The target is the ATP-dependent Clp protease adapter protein ClpS: MPDSHGTNSGTDSGLKTDYEQKVETPRMYRVLLHNDHYTTMDFVVEVLMKIFHMPAAQATQVMLDVHKKGMGICGVYSLDIAATKVSQVHEMAQNRQFPLKCSYEEA

The starting design is a minibinder of 83 residues: SEERRRFLRTLFRLALAIIKEAYDAGEPLSEEDDKVIEKLLEEILEDAPPSKREKIRELMKDAKEHPGHYEEFRREFNRLIDQ

Backbone model:
Amino acid sequence: MPDSHGTNSGTDSGLKTDYEQKVETPRMYRVLLHNDHYTTMDFVVEVLMKIFHMPAAQATQVMLDVHKKGMGICGVYSLDIAATKVSQVHEMAQNRQFPLKCSYEEA
Amino acid sequence: SEERRRFLRTLFRLALAIIKEAYDAGEPLSEEDDKVIEKLLEEILEDAPPSKREKIRELMKDAKEHPGHYEEFRREFNRLIDQ
């Protein structure tokens, strides 16, 4: 029995320790678009294709969710990327004078 | 009304954009693409005058079968809705 190392977070023994510690997945964030009465369907599709890199069919499905269900999921990203996507959406919307809201939440 | 017609024209144009994207890539419509087109069609038929529904179905079917002619089908749909 090693007496050793107290609070030592050292490299433990082999495979058992690795299995028990398992690599943790980084926290991921769901990015959302929210419906409003002024933003056009065309603009929502444009945002989804340009910022979220969706093909036309996927962008259209998400736009339909926003229109019919009040919100649509744009993707799941690490925190830094999710925040960047939200900022890009708001910049694009503000440049076109649309009130489109985008947010993120822990997935 | 004009808002309803604009809505219908937008939905049909989005369906054509899906068809065009696959056509431009030299690929057949995927199952997923087709599901979204069918959802758009359902939305169109829900709001369209009942008397025009059969022709609208025909236009969508023809657009999928002849994807290089999407501009012709766009114009034909717009004429149908504007009647």
């Amino acid at each position: 029995m090693p007496d050793s190392h107290g609070t030592n977070s050292g490299t433990d023994s082999g495979l058992k320790t690795d299995y028990e510690q398992k690599v943790e997945t980084p926290r991921m964030y769901r990015v959302l678009l929210h419906n409003d009465h002024y933003t056009t369907m065309d603009f929502v599709v444009e945002v989804l294709m340009k910022i979220f890199h969706m093909p036309a069919a996927q962008a259209t499905q998400v736009m339909l969710d926003v229109h019919k269900k009040g919100m649509g999921i744009c993707g799941v990203y690490s925190l830094d990327i999710a925040a960047t996507k939200v900022s890009q959406v708001h910049e694009m919307a503000q440049n076109r004078q649309f009130p489109l809201k985008c947010s993120y939440e822990e997935a | 009304s004009e808002e309803r017609r604009r809505f219908l024209r937008t939905l049909f144009r989005l369906a054509l954009a899906i068809i065009k994207e696959a056509y431009d890539a030299g690929e057949p419509l995927s199952e997923e693409d087709d599901k979204v087109i069918e959802k758009l069609l359902e939305e169109i038929l829900e709001d369209a005058p009942p008397s025009k529904r059969e022709k609208i179905r025909e236009l969508m079917k023809d657009a999928k079968e002849h994807p290089g002619h999407y501009e012709e089908f766009r114009r034909e749909f717009n004429r149908l809705i504007d009647q």

The site is a largely helical face of ClpS, where nonpolar side chains such as Met41, Val45, Ala56, Ala57 and Leu64 lie among the polar Thr60 and Gln61 and the charged Asp42 and Lys68. The binder meets it with its first two helices. All structures and binding effects described here are computed predictions, not experimental observations. Every change is made in the binder, and each variant is built on the running best and compared with it.

The first variant is Ala17→Pro, in helix 1, where the alanine only grazes the target's Ala56. The change is predicted to weaken binding greatly, and no reliable bound arrangement emerges. Proline lacks the amide hydrogen needed for helical hydrogen bonding, so it probably distorts a helix that supplies much of the interface.

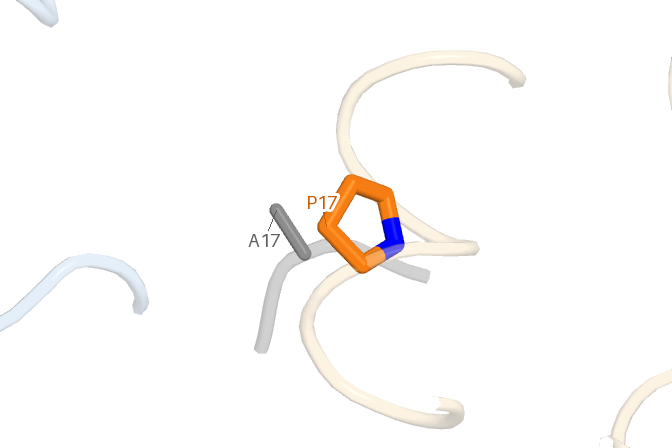
Ala17→Pro, with the old side chain in gray and the new one in orange; target residues, blue in these close-ups, are too distant to appear. Here and below, any dashes link polar atoms that lie close in one sampled model; some don't hold up in repeat predictions, and the text doesn't count them.

In Arg13→His + Leu40→Phe, the helix 1 arginine forms a salt bridge with the target's Asp42, and the helix 2 leucine rests on its Thr60 and Leu64. Owing to this pair, the modelled complex weakens sharply, with no dependable placement of the binder. Histidine is short and mostly uncharged, and a rigid phenyl ring may crowd the leucine's space, but the two effects cannot be separated here.

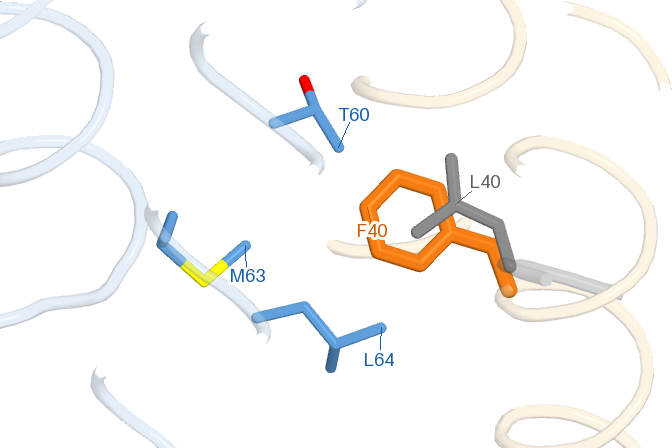
Leu40→Phe beside the target's Thr60, Met63 and Leu64.

Arg13→Phe + Glu43→Leu replaces the same arginine together with a helix 2 glutamate that lies against the target's Lys68 and pairs with its charge. For predicted binding, the combination is inconsequential, and the starting design stays. Phe13 finds no lasting partner, Leu43 still leans on Lys68, and the binder's Phe7 leaves the target's His67. Both salt bridges appear dispensable, perhaps because water competes for exposed charges. This also points suspicion at Phe40 in the previous variant.

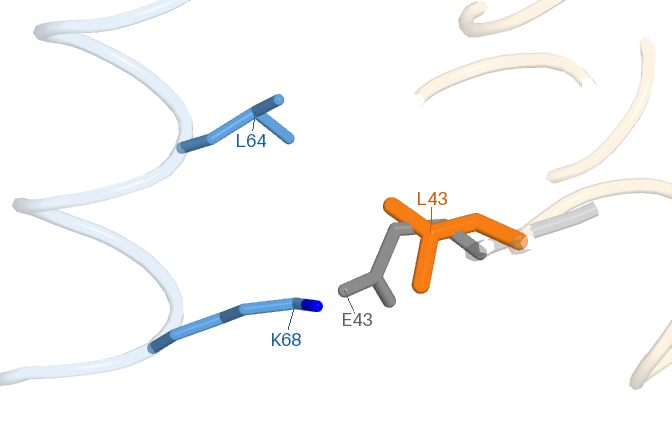
Glu43→Leu with the target's Leu64 and Lys68.

Ile18→Lys + Glu43→Arg alters that glutamate and a helix 1 isoleucine seated on the target's Ala56 and Ala57. The changes are predicted to weaken binding severely, and the binder adopts a different pose. Lys18 now hydrogen-bonds to the target's His37, while Arg43 lies against its His90 and Pro99 and bonds to the backbone of its Leu100. A charge over the alanines and a like charge facing Lys68 could each disfavor the original arrangement.

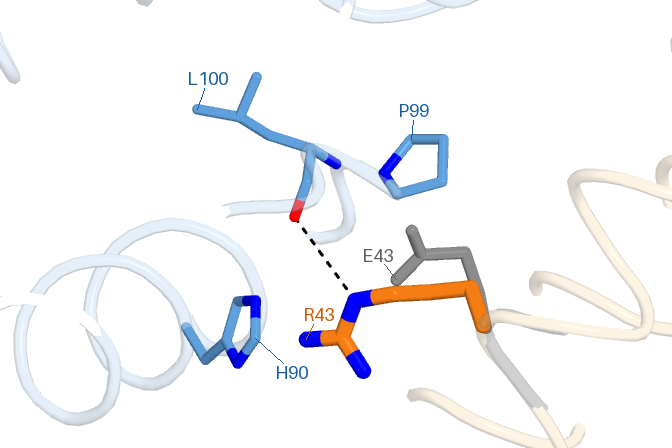
Glu43→Arg, with the old binder laid onto the new pose, near the target's His90, Pro99 and Leu100.

Leu40→Val shortens the side chain resting on the target's Thr60 and Leu64. With this change the modelled complex strengthens, and the variant becomes the running best. Val40 only brushes those residues, but other contacts appear: the binder's Ile18 reaches Thr60, its Asp33 meets Ala57, and its Val36 meets Gln61. A smaller nonpolar side chain seems to let the neighbors settle more closely onto the target.

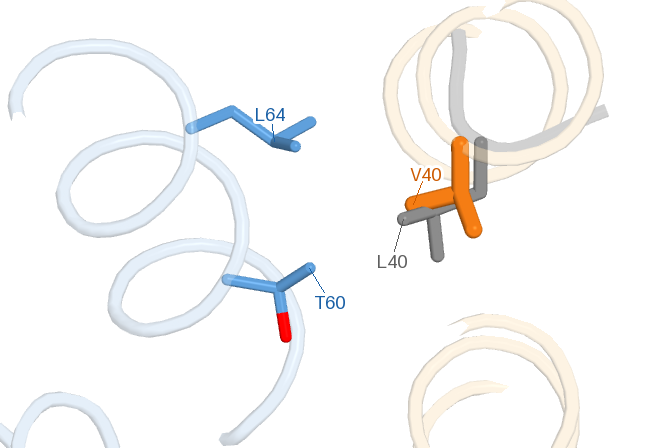
Leu40→Val next to the target's Thr60 and Leu64.

Lys55→Arg falls in helix 3, at a position with no persistent target contact. For predicted binding it makes no real difference, and it is not kept. The arginine preserves the charge and likewise finds no partner.

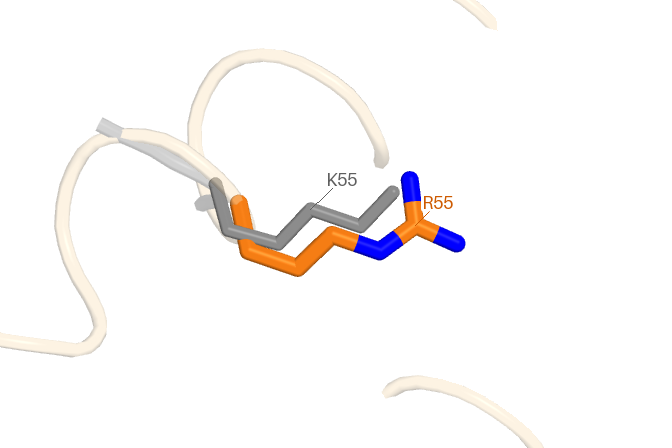
Lys55→Arg, with no target residue near enough to draw.

Phe7→Glu + Ala17→Leu changes two helix 1 residues, a phenylalanine lying on the target's Met41 and His67 and the alanine that skims its Ala56. The pair is predicted to strengthen binding and joins Val40 in the running best. Leu17 packs against Ala56 and reaches the target's Met49, whereas Glu7 hardly touches Met41. The binder's Thr10 shifts its packing from Met41 to Asp42, and its Val36 leaves Ala57. Leucine suits a helix and can cover nonpolar surface beyond alanine's reach, a plausible source of the gain, although neither change is tried alone.

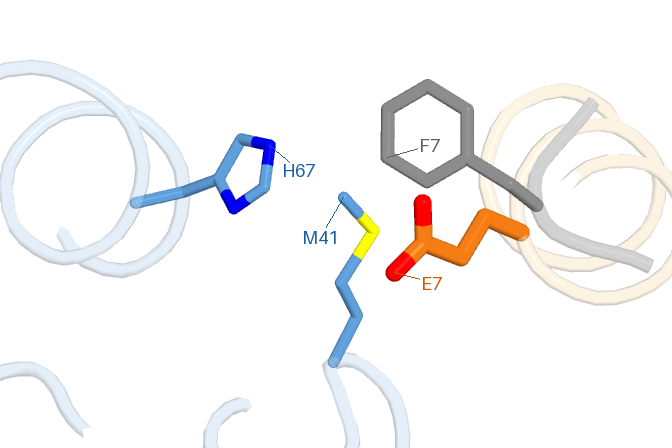
Phe7→Glu near the target's Met41 and His67.

Leu11→Tyr replaces a helix 1 residue that sits on the target's Met41. The modelled complex holds about as before, and the leucine is retained. Tyr11 touches both Met41 and the target's Leu64, and the binder's Thr10 regains Met41, but its Val36 loses Gln61. There seems to be room for a ring here, with no net reward for it.

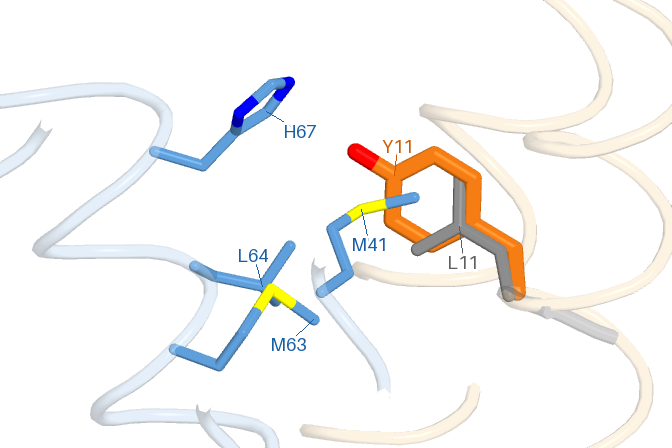
Leu11→Tyr among the target's Met41, Met63, Leu64 and His67.

In Thr10→Lys + Leu17→Met, the threonine touches and hydrogen-bonds to the target's Asp42, and the leucine covers its Met49 and Ala56. For predicted binding, the pair is harmful, and it is dropped. Lys10 forms a salt bridge with Asp42 while the binder's Arg13 loses its own, and Met17 keeps the leucine's partners. One ion pair has merely replaced another, so the cost may lie in the lost threonine hydrogen bond or in methionine's greater flexibility.

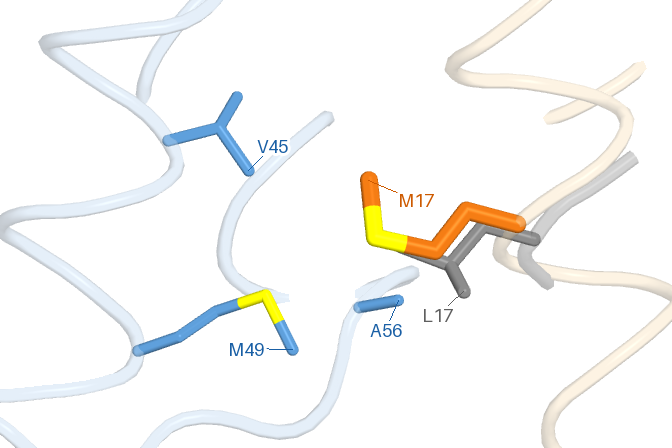
Leu17→Met with the target's Val45, Met49 and Ala56.

Glu27→Arg reverses a charge in a binder loop that has no regular contact with ClpS. It leaves predicted binding essentially unchanged and is not adopted. Arg27 also stays clear of the target, and the small exchanges of contacts elsewhere bring no net gain.

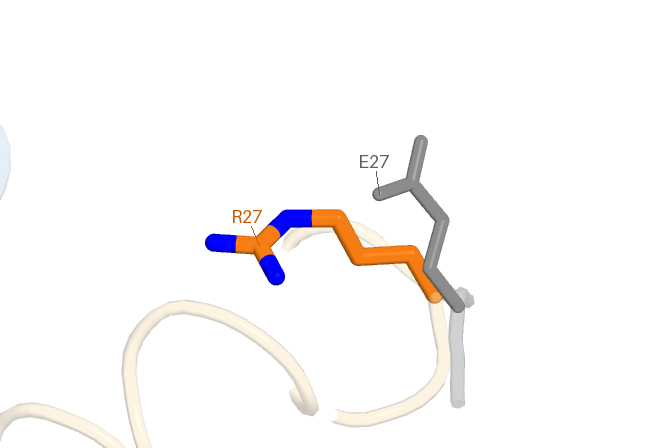
Glu27→Arg, with no target residue close enough to show.

Ser51→Glu adds a charge in helix 3, where the serine does not engage the target. The modelled complex stays much as it was, and so does the running best. The glutamate gains no partner either.

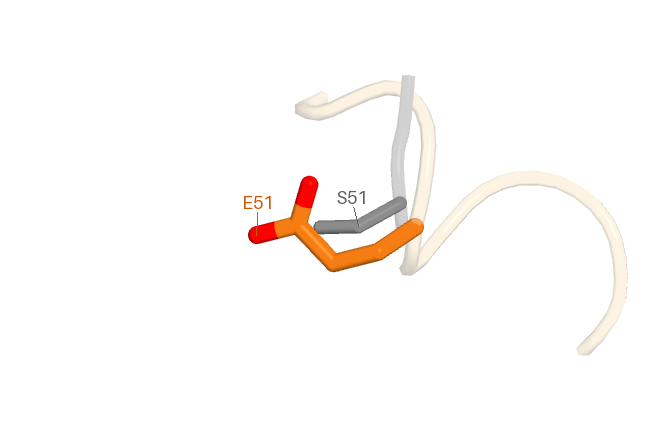
Ser51→Glu, with no target residue in drawing range.

Phe73→Asn + Leu80→Phe alters two helix 4 residues, neither in sustained contact with ClpS. For predicted binding the pair matters little, and it is set aside. Both new side chains remain off the interface. A salt bridge appears between the binder's Glu46 and the target's Lys68, without evident benefit.

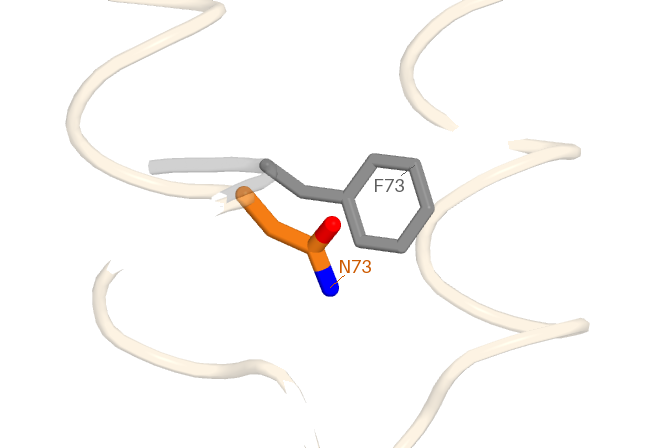
Phe73→Asn, with no target residue near enough to appear.

Ser51→Glu + Glu58→Gln combines two helix 3 changes at positions lacking a target partner. Predicted binding is about the same, and neither is carried forward. The new residues also make no lasting contact, consistent with this helix playing little direct part in recognition.

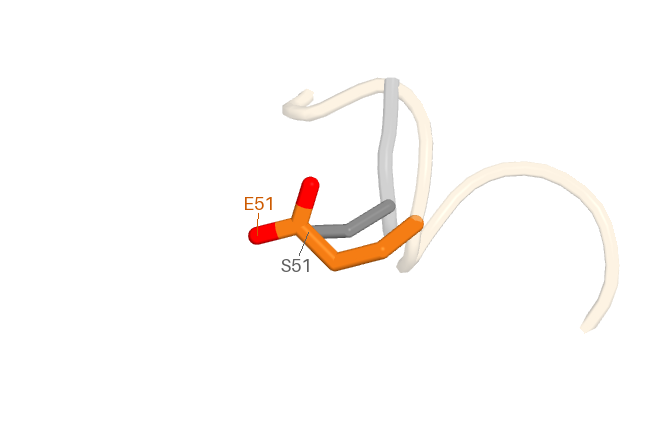
Ser51→Glu in the paired variant, with no target residue close enough to draw.

Ile18→Tyr + Glu21→Asp acts on helix 1, where the isoleucine now covers the target's Ala56, Ala57 and Thr60, and the glutamate touches Ala56 and hydrogen-bonds to its backbone. Owing to these changes, the modelled complex weakens drastically and has no trustworthy pose. Tyrosine may be too bulky for so close a fit, and aspartate may be too short to reach the backbone; either could account for the loss.

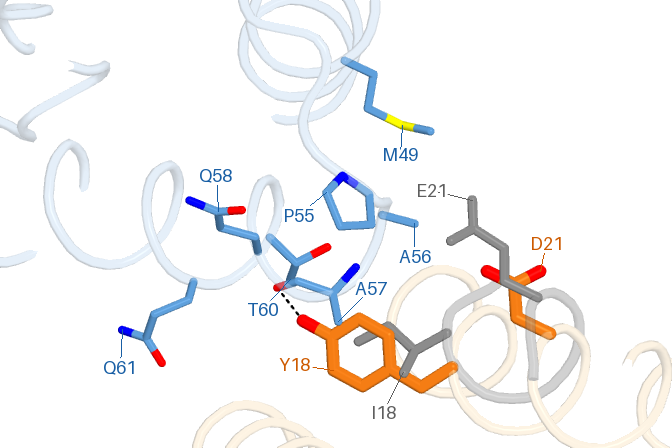
Ile18→Tyr + Glu21→Asp facing the target's Pro55, Ala56, Ala57 and Thr60.

Val40→Gln + Glu43→Asp replaces the valine lightly touching the target's Thr60 and Leu64, and the glutamate paired with its Lys68. For predicted binding, the combination is very harmful. Gln40 presses on Thr60, and Asp43 keeps the salt bridge but no longer lies along the lysine. The binder's Ile18 and Val36 both lose Thr60, and its Asp33 gives way to Val36 at Ala57. A longer, polar residue at 40 may undo the close fit that valine allowed, though the shorter acid could contribute.

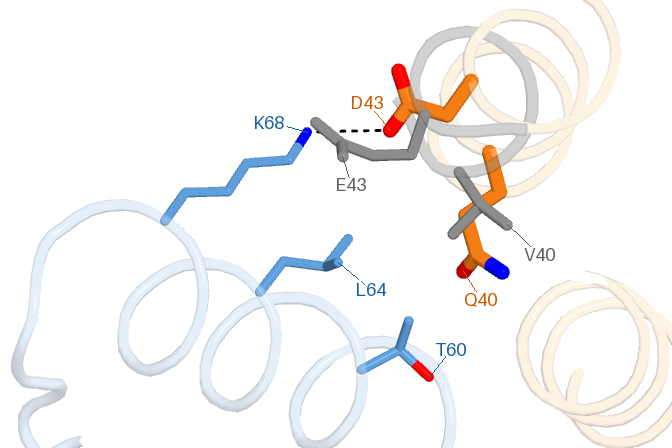
Val40→Gln + Glu43→Asp with the target's Thr60, Leu64 and Lys68.

Asp24→Glu + Asp47→Arg changes residues in helices 1 and 2 that have no stable hold on ClpS. The pair leaves predicted binding about level and is not kept. Glu24 stays free, while Arg47 hydrogen-bonds to the target's His67. The binder's Glu43 gains Leu64 as its Ile18 loses Thr60. The new bond is probably too exposed to add much.

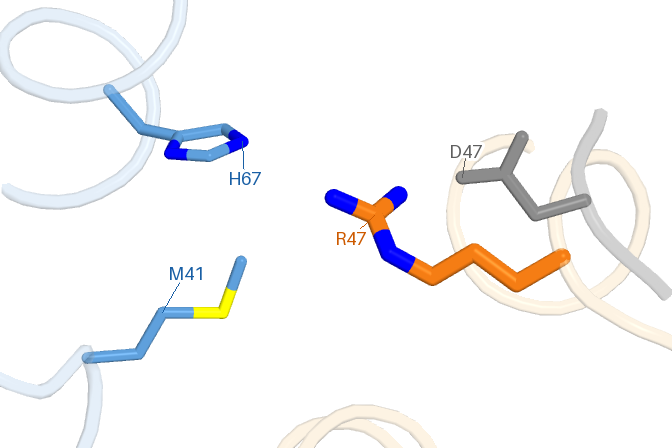
Asp47→Arg near the target's Met41 and His67.

Ser30→Thr + Asp47→Arg pairs the same helix 2 change with one at a loop serine that also lacks a target partner. The modelled complex remains about as strong, and the running best stands. Thr30 makes no steady contact, and Arg47 again bonds to the target's His67, supporting the view that this peripheral link is worth little.

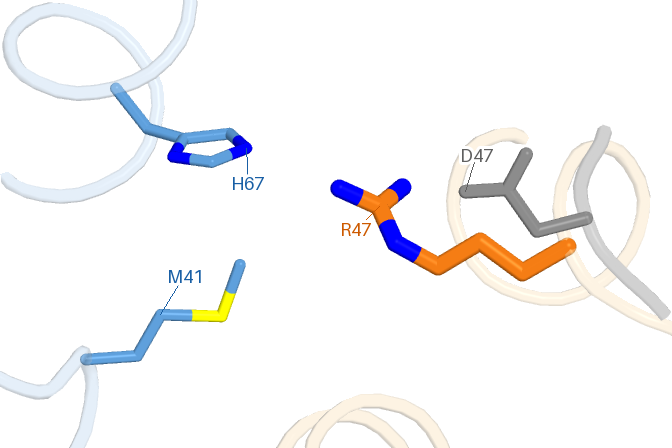
Asp47→Arg, from the variant with Ser30→Thr, beside the target's Met41 and His67.

Val36→Tyr enlarges a helix 2 residue that rests on the target's Thr60 and Gln61. For predicted binding, it is strongly detrimental. Tyr36 touches Ala57 and Gln61 but not Thr60, and in helix 1 of the binder, Leu17 loses Met49 and Ile18 loses Thr60. The ring probably props the binder away from the surface, a cost that fresh contacts at the target's Met41 and Lys68 do not repay.

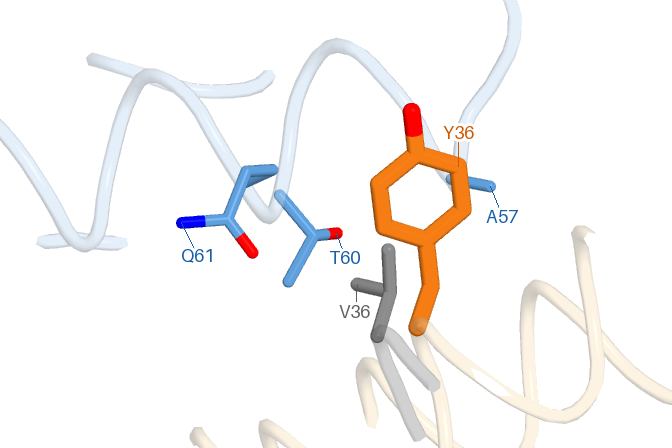
Val36→Tyr against the target's Ala57, Thr60 and Gln61.

The best design overall carries Phe7→Glu + Ala17→Leu + Leu40→Val. It has a confidently modelled interface and is predicted to bind far better than the start: SEERRRELRTLFRLALLIIKEAYDAGEPLSEEDDKVIEKVLEEILEDAPPSKREKIRELMKDAKEHPGHYEEFRREFNRLIDQ

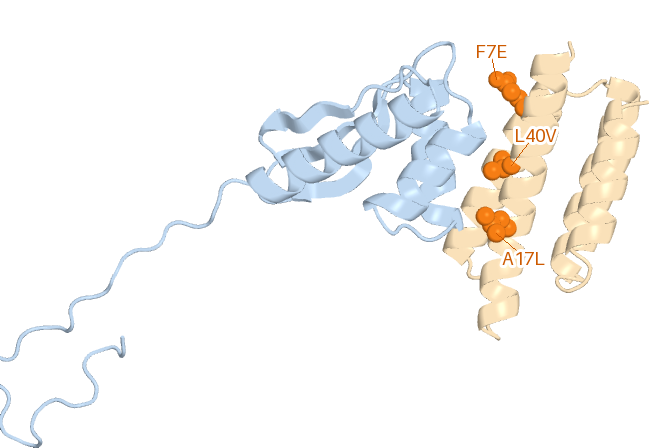
The final complex, with the target in pale blue, the binder in pale orange and the side chains that differ from the start as orange spheres.

The predictions favor a close-fitting aliphatic center on the binder: Leu14, Leu17 and Ile18 over the target's Val45, Met49, Ala56, Ala57 and Thr60, with Leu11 on its Met41. On helix 2 they favor small nonpolar side chains, with valine at 36 and 40 facing the target's Thr60, Gln61 and Leu64. Around this center, the best design links Thr10 and Arg13 to the target's Asp42, Glu21 to the backbone of its Ala56, Lys39 to its Gln61 and Glu43 to its Lys68. The two salt bridges appear replaceable, and extra peripheral contacts or changes in the loop and in helices 3 and 4 bring no predicted gain.

The clearest things to avoid are proline at binder position 17 and a large ring at 36. On the less direct evidence of paired changes, the predictions also disfavor lysine or tyrosine at 18, phenylalanine or glutamine at 40, a shorter acid at 21, and arginine at 43 opposite the target's Lys68.